# Mutating a minibinder against a POTRA domain-containing protein

Our target was a POTRA domain-containing protein from an unclassified Candidatus Eisenbacteria organism, and the sequence may cover just one domain: MALYQGRALRDDRPRRPTGRLRRIARVLGMLALLALLAHLPWQGLRRRLGVVTRIDVEGVHYVPSERVLAIAGLAPGQDLFSLELDRARQALLLHPRVAGAVVEHRWLRGLRVRIQERLPVLLVQHGVPWELDSAGVLLAPLQPGVVADVPLLTGPRFDALPAGAQIRSEPVARGLAWAQALAERELQLSGRVSEVDVSDPSSTGLTLLGGTRVLAPAWPPGTRRLSALRVVLADLERRGTVAEQVDLRFENQVIVQPLEGPKIPRDGPRKG

We began with this 74-residue minibinder: RLPAFPNYFILYLINREDFELLGFIVNAGDVDFEDFLEEFEEFLEERGEDSKRFFEFTERDKELLREFLERYRR

The two are predicted to dock like this:
Amino acid sequence: MALYQGRALRDDRPRRPTGRLRRIARVLGMLALLALLAHLPWQGLRRRLGVVTRIDVEGVHYVPSERVLAIAGLAPGQDLFSLELDRARQALLLHPRVAGAVVEHRWLRGLRVRIQERLPVLLVQHGVPWELDSAGVLLAPLQPGVVADVPLLTGPRFDALPAGAQIRSEPVARGLAWAQALAERELQLSGRVSEVDVSDPSSTGLTLLGGTRVLAPAWPPGTRRLSALRVVLADLERRGTVAEQVDLRFENQVIVQPLEGPKIPRDGPRKG
Amino acid sequence: RLPAFPNYFILYLINREDFELLGFIVNAGDVDFEDFLEEFEEFLEERGEDSKRFFEFTERDKELLREFLERYRR
């Protein structure tokens, strides 16, 4: 028996996956895979490669490294690709004690913050002791009651001026000139001076740590004449003589007023 | 004021070239400006021409010296 009157097969015709239809499906699949790959790894990869692990702070003396980082807005664990290093640098430069700043990348997820602090050369009165740098910039104390071991400038008033103000007045310029002259490497006199008095426009008063007063020219004389002060002070120490005043205003002489008379009268010059 | 304050001063002469130091004690209570200056210049001449050139009071500094010595006359 042959039931060849069978119904036509179901529509089980050969599938029509033509080579062109397959090629289109593969191209779409590759695009979908590339789109997936473009999203999948980047979040994790960014966390592995783009995270700050170390921040080196250089050039700090008085400002704590933690404060430097806080001002810059920098911390470990930040995203390297989103950091605005120029903005961090500019924020540091707004601080009164920062004369210069560099913020740069270092290899392998590091940052380097290098600052140049303003260094005090004089103390000033601003209700309480404040500081002054070599450029005439007024510096508030970083800690209450703690200031640098430098001479006090007296004469000018600072009470109304804010931290970071640059003072260019003649009395301040004279005080800074004296501070610089006394700090000369060959002289090393700044450690012996406790006060620089610029109240008198025609002369500058220096007070030494021993209480001796020096009456000096308004502006610092040349290094040779300042060396004469050091030589005279050394001679007085050798003699065991305590001076009340040393007058440095004469070009070729130094006149000393002792606190007490000579201990032993000597045969000096007949006028002596 | 301290009445025991000494009536002496020490005058240092300083050679600007080699820092040679000459120092002597001056009794300020008996010193007239003109007499002091004359005797000081004679002292320098006795030492020689270089001493006079290096250690003499400048014309500008003579007024400082006059003011200084007048403190002791009071």

First, the site. The binder's first strand paired with a target strand at V254 and V256. On one side, binder Y12, F19 and L21 leaned against a target helix. On the other, a binder loop and the third helix met the target loop around F250. Every target residue we will meet is numbered above 200, so smaller numbers belong to the binder. However believable they sound, all the structures and binding effects here were computed, not measured.

## The margins of the interface

The first mutant was F5M+F24A+F57W. These three phenylalanines had rested against the target, F5 at E244, F24 at P269, and F57 at F250 and Q253. It was a far poorer predicted binder, and the starting design remained the current lead. The model could not place it reliably, so there were no contacts to tell us which mutation mattered.

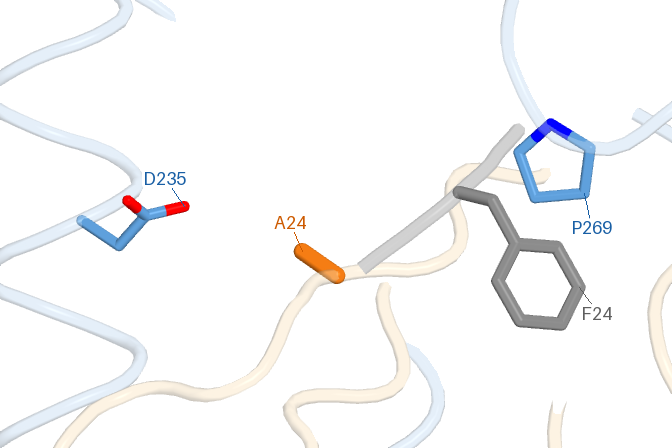
F24A on the earlier design's pose, with the old side chain gray, the new one orange, and target D235 and P269 blue. Throughout, dashed lines are the polar contacts of just the one model drawn; the text counts only contacts that most of the models share.

Next came P6N+F68K. P6 had lain along target residues P258 to G261, while F68, in the third helix, touched I255 and Q257. The pair was predicted to be advantageous, giving us a new lead. N6 only grazed the target, but K68 kept the I255 contact, hydrogen-bonded to Q245 and formed a salt bridge with D247. Lysine's long carbon stem and charged tip probably suited this mixed surface despite the nearby R249, although neither mutation was tested alone.

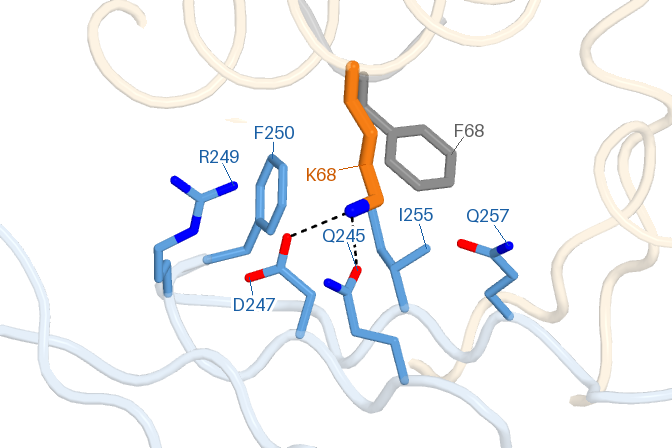
F68K among target Q245, D247, R249, I255 and Q257.

In L2H+Y8W, the loop leucine had made no lasting contact, and the first-strand tyrosine had touched target P262. By the model, this mutant was about as likely to bind as the current lead, and it was set aside. H2 found no steady partner either. W8 spread across P258, G261, P262 and R266, yet the broader contact brought no evident benefit.

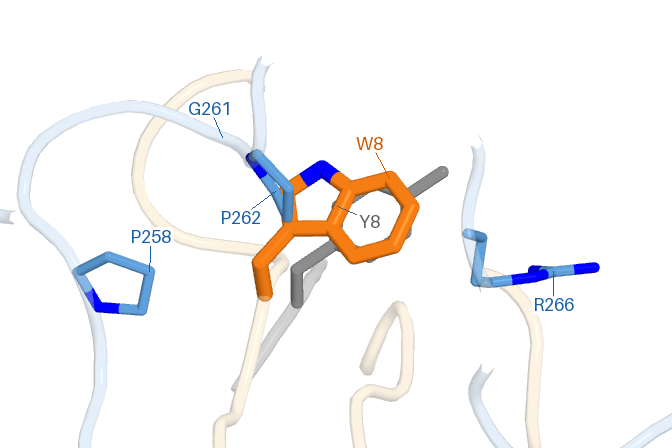
Y8W beside target P258, G261, P262 and R266.

## The binder's strands and the target's F250 loop

L21Y+F57Y changed both flanks. L21, on the second strand, had sat against V231 and D235 of the target helix, and F57 against F250 and Q253. The combination was predicted to be very damaging and was dropped. Y21 added hydrogen bonds to D235 and R238, but Y57 lost F250. Nearby, the backbone bond from F55 to Q253 disappeared, as did T58's contact with E251. Loosening this binder loop may have outweighed the new bonds.

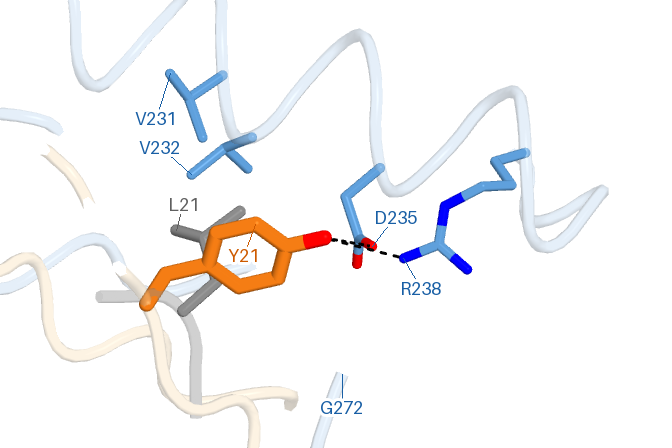
L21Y with target V231, D235 and R238.

Y8W+F9L+I14V lay entirely in the first strand. Y8 had touched target P262, F9 had touched I255, and I14 had sat among A228, N252, Q253 and V254. Here we got a better predicted binder, which became the current lead. W8 covered P258, G261 and P262, L9 reached Q257 as well as I255, and V14 preserved the isoleucine's contacts. Since tryptophan had made little difference earlier, the smaller side chains at 9 and 14 may have helped the strand settle, alone or together with it.

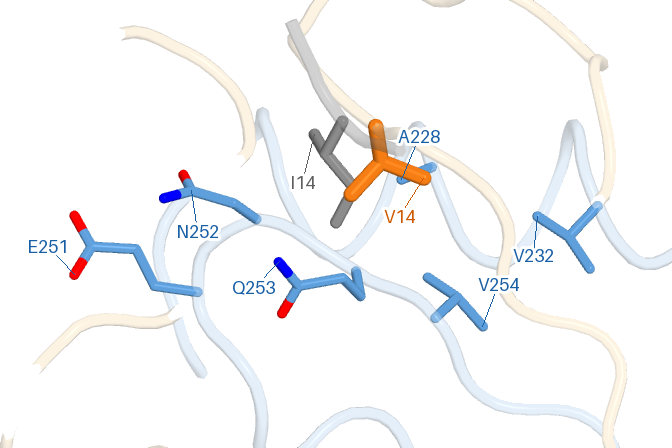
I14V near target A228, N252, Q253 and V254.

Then consider F54A+F57Y+K68E. F54, in the second helix, had brushed target N252, F57 still lay on F250 and Q253, and K68 held its salt bridge to D247. The model made this mutant much less likely to bind, so the lead stood. A54 made a backbone bond to N252, but Y57 again left F250. E68 paired with R249 while facing the negative D247. Both charge repulsion and lost aromatic packing were plausible causes.

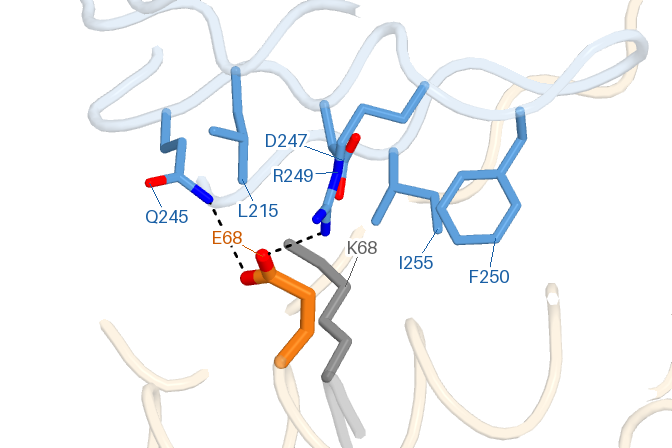
K68E with target Q245, D247, R249, F250 and I255.

R1G+G23R+I25T altered the N-terminus and second strand. R1 had no stable partner, G23 had skimmed target residues D267 to P269, and I25 had touched P265. This mutant was more likely to bind, by the model, and took over as the current lead. G1 stayed free, T25 grazed R266 and R270, and R23 lay against R239 despite their shared charge. Elsewhere, Y12, L13 and F19 gained contacts, while V14 lost its backbone bond to N252. These mixed changes did not clearly explain the gain.

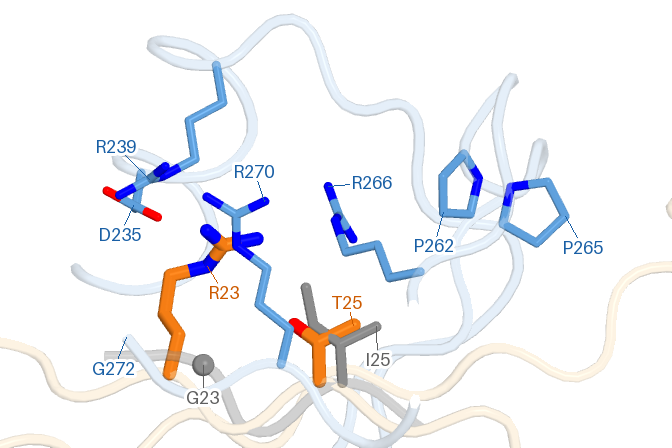
G23R and I25T with target R239, P265, R266 and R270.

## Packing around the target's strand, loop and helix

Before F55I+L64K, F55 in the second helix had bonded to target Q253 through its backbone, and L64 in the third had leaned on R249 and F250. The mutations were predicted to be tolerated, with no real gain, and were not kept. I55 retained the backbone bond and touched N252. K64 stayed on F250 and hydrogen-bonded to the backbone of R249. Each replacement apparently could do its predecessor's main job.

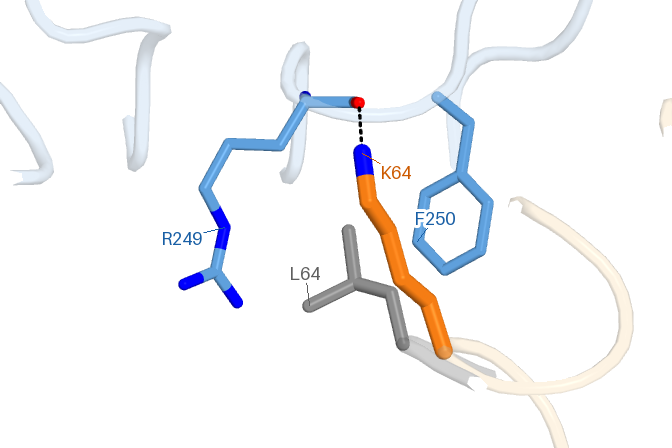
L64K next to target R249 and F250.

L9I+F19V took one residue from each strand. L9 had contacted target I255 and Q257, and F19 had contacted S227 and V231. The result was a poorer predicted binder, leaving the lead unchanged. I9 lost Q257, while V19 touched A228 and V231. Isoleucine branches closer to the backbone than leucine, which may have spoiled its reach, though the valine could also have contributed.

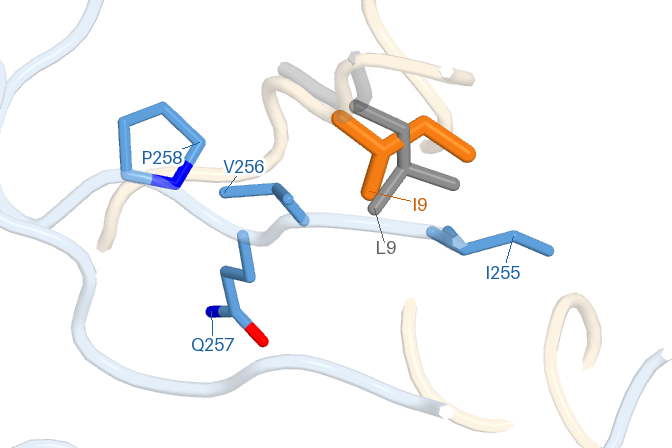
L9I alongside target I255, V256, Q257 and P258.

With D61Y+L64E we returned to the third helix. Both original residues had touched target F250; D61 also hydrogen-bonded to the E251 backbone, and L64 met R249. Binding was far less likely, by the model, and we kept the current lead. Y61 remained on F250 without the hydrogen bond, and E64 had no steady contact. The binder shifted, losing the backbone bonds from F55 to Q253 and E56 to N252. Glutamate was perhaps too short and polar to cover F250 as leucine and lysine had.

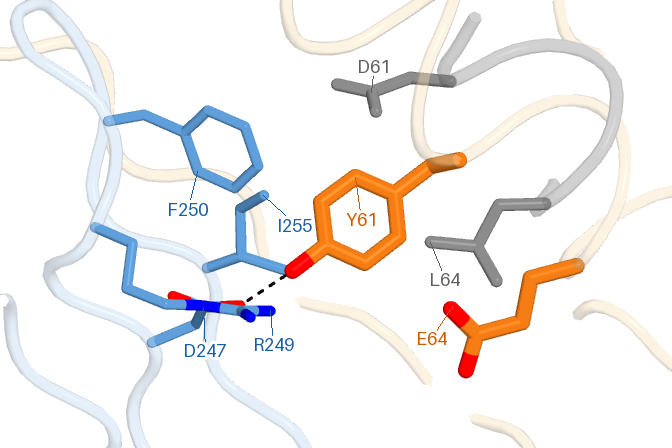
D61Y and L64E near target R249 and F250, with the old binder superimposed on the new pose.

L11V+F19G trimmed two strand residues, L11 from against target I255 and F19 from against S227 and V231. It was neither a better nor a poorer predicted binder and was not carried forward. V11 touched Q253 and I255, while G19 scarcely reached V231. The ring at 19 therefore seemed dispensable here, although new contacts, including a salt bridge from binder D35 to target K271, may have compensated. That cast somewhat more suspicion on L9I in the earlier pair.

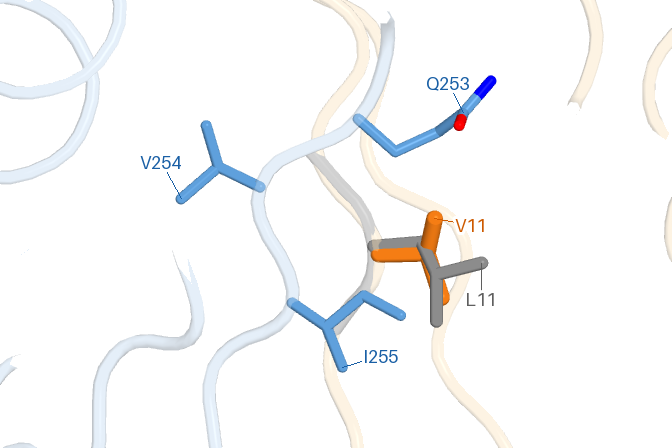
L11V with target Q253, V254 and I255.

## The binder's loops and second strand

In N6Y+V26Y+F57H, the asparagine had by now been hydrogen-bonding to the target backbone at P258 and L259. V26 had no regular partner, and F57 had rested on F250 and Q253. This set was predicted to be severely damaging and was discarded. No dependable complex emerged, so the cause stayed open, though once again a large setback accompanied the replacement of F57.

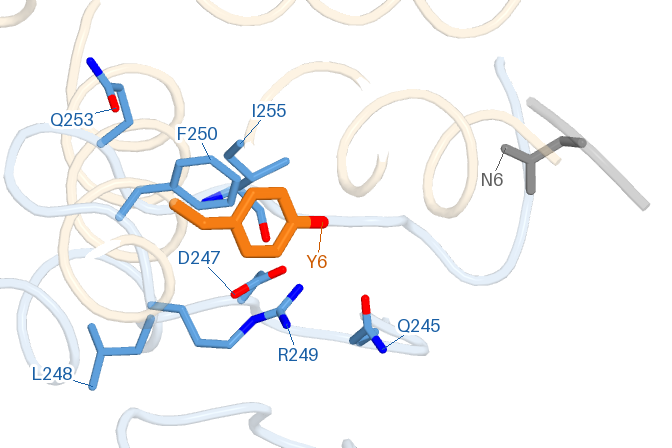
N6Y overlaid on the earlier design's pose, with target Q245, D247, R249, F250 and I255.

L21T+F24M+T25E ran along the second strand. L21 had pressed against target V231 and D235, whereas F24 only brushed R270, and T25 brushed R266 and R270. The current lead stayed, because this was a much poorer predicted binder. Its position on the target was too uncertain to read contacts from. Losing leucine's hydrophobic cover of V231 was one possible reason.

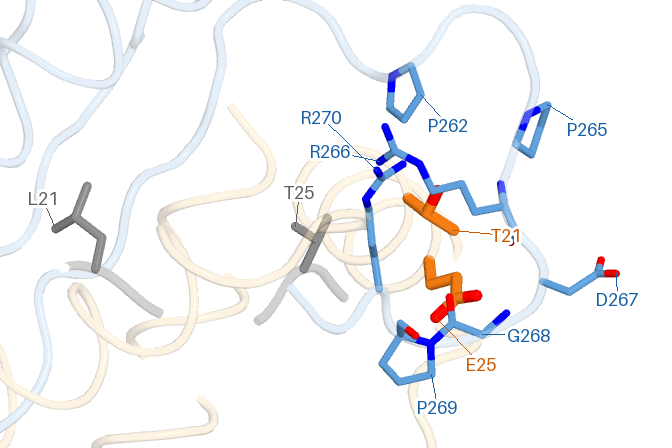
L21T and T25E on the earlier design's pose, with target P265, R266, P269 and R270.

T25Q+T58H replaced two threonines, one lightly touching target R266 and R270, the other in the binder loop against E251. By the model, the mutant was far less likely to bind, and it too was dropped. With no trustworthy arrangement to inspect, we could only speculate that histidine crowded the loop, or that position 25 preferred strand-favoring, beta-branched residues such as isoleucine and threonine.

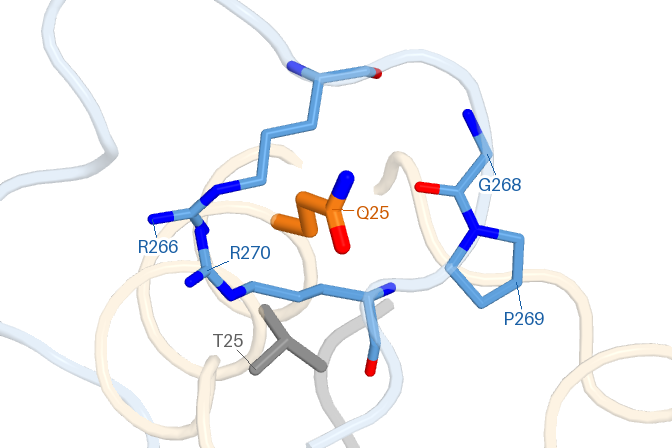
T25Q placed on the earlier design's pose, with target R266, G268, P269 and R270.

## The interface as a whole

The best design carried R1G+P6N+Y8W+F9L+I14V+G23R+I25T+F68K. It was a far better predicted binder than the start, with a confidently modelled interface.

Its sequence was: GLPAFNNWLILYLVNREDFELLRFTVNAGDVDFEDFLEEFEEFLEERGEDSKRFFEFTERDKELLREKLERYRR

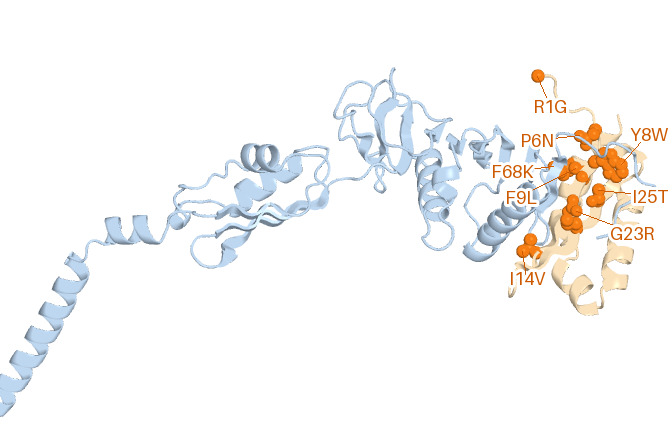
The final complex, with the target pale blue, the binder pale orange, and side chains that differ from the start as orange spheres.

So what did this target want? The predictions favored a paired strand, with binder I10 and Y12 bonded to the backbone of target V256 and V254. They favored leucine at 9, reaching I255 and Q257, and accepted small hydrophobic residues at 11 and 14 and either aromatic tried at 8. Against the target helix, the best design kept Y12, hydrogen-bonded to D235, and the hydrophobic L21.

Around target F250, they favored phenylalanine at 57, threonine at 58, a hydrogen-bonding aspartate at 61 and enough aliphatic chain at 64, with lysine at 68 facing D247. Mutations always came in groups, so these individual preferences remained inferences. Still, the predictions argued against replacing F57 even with another aromatic, placing glutamate at 64 or 68, making position 21 more polar, or putting a long polar side chain at 25.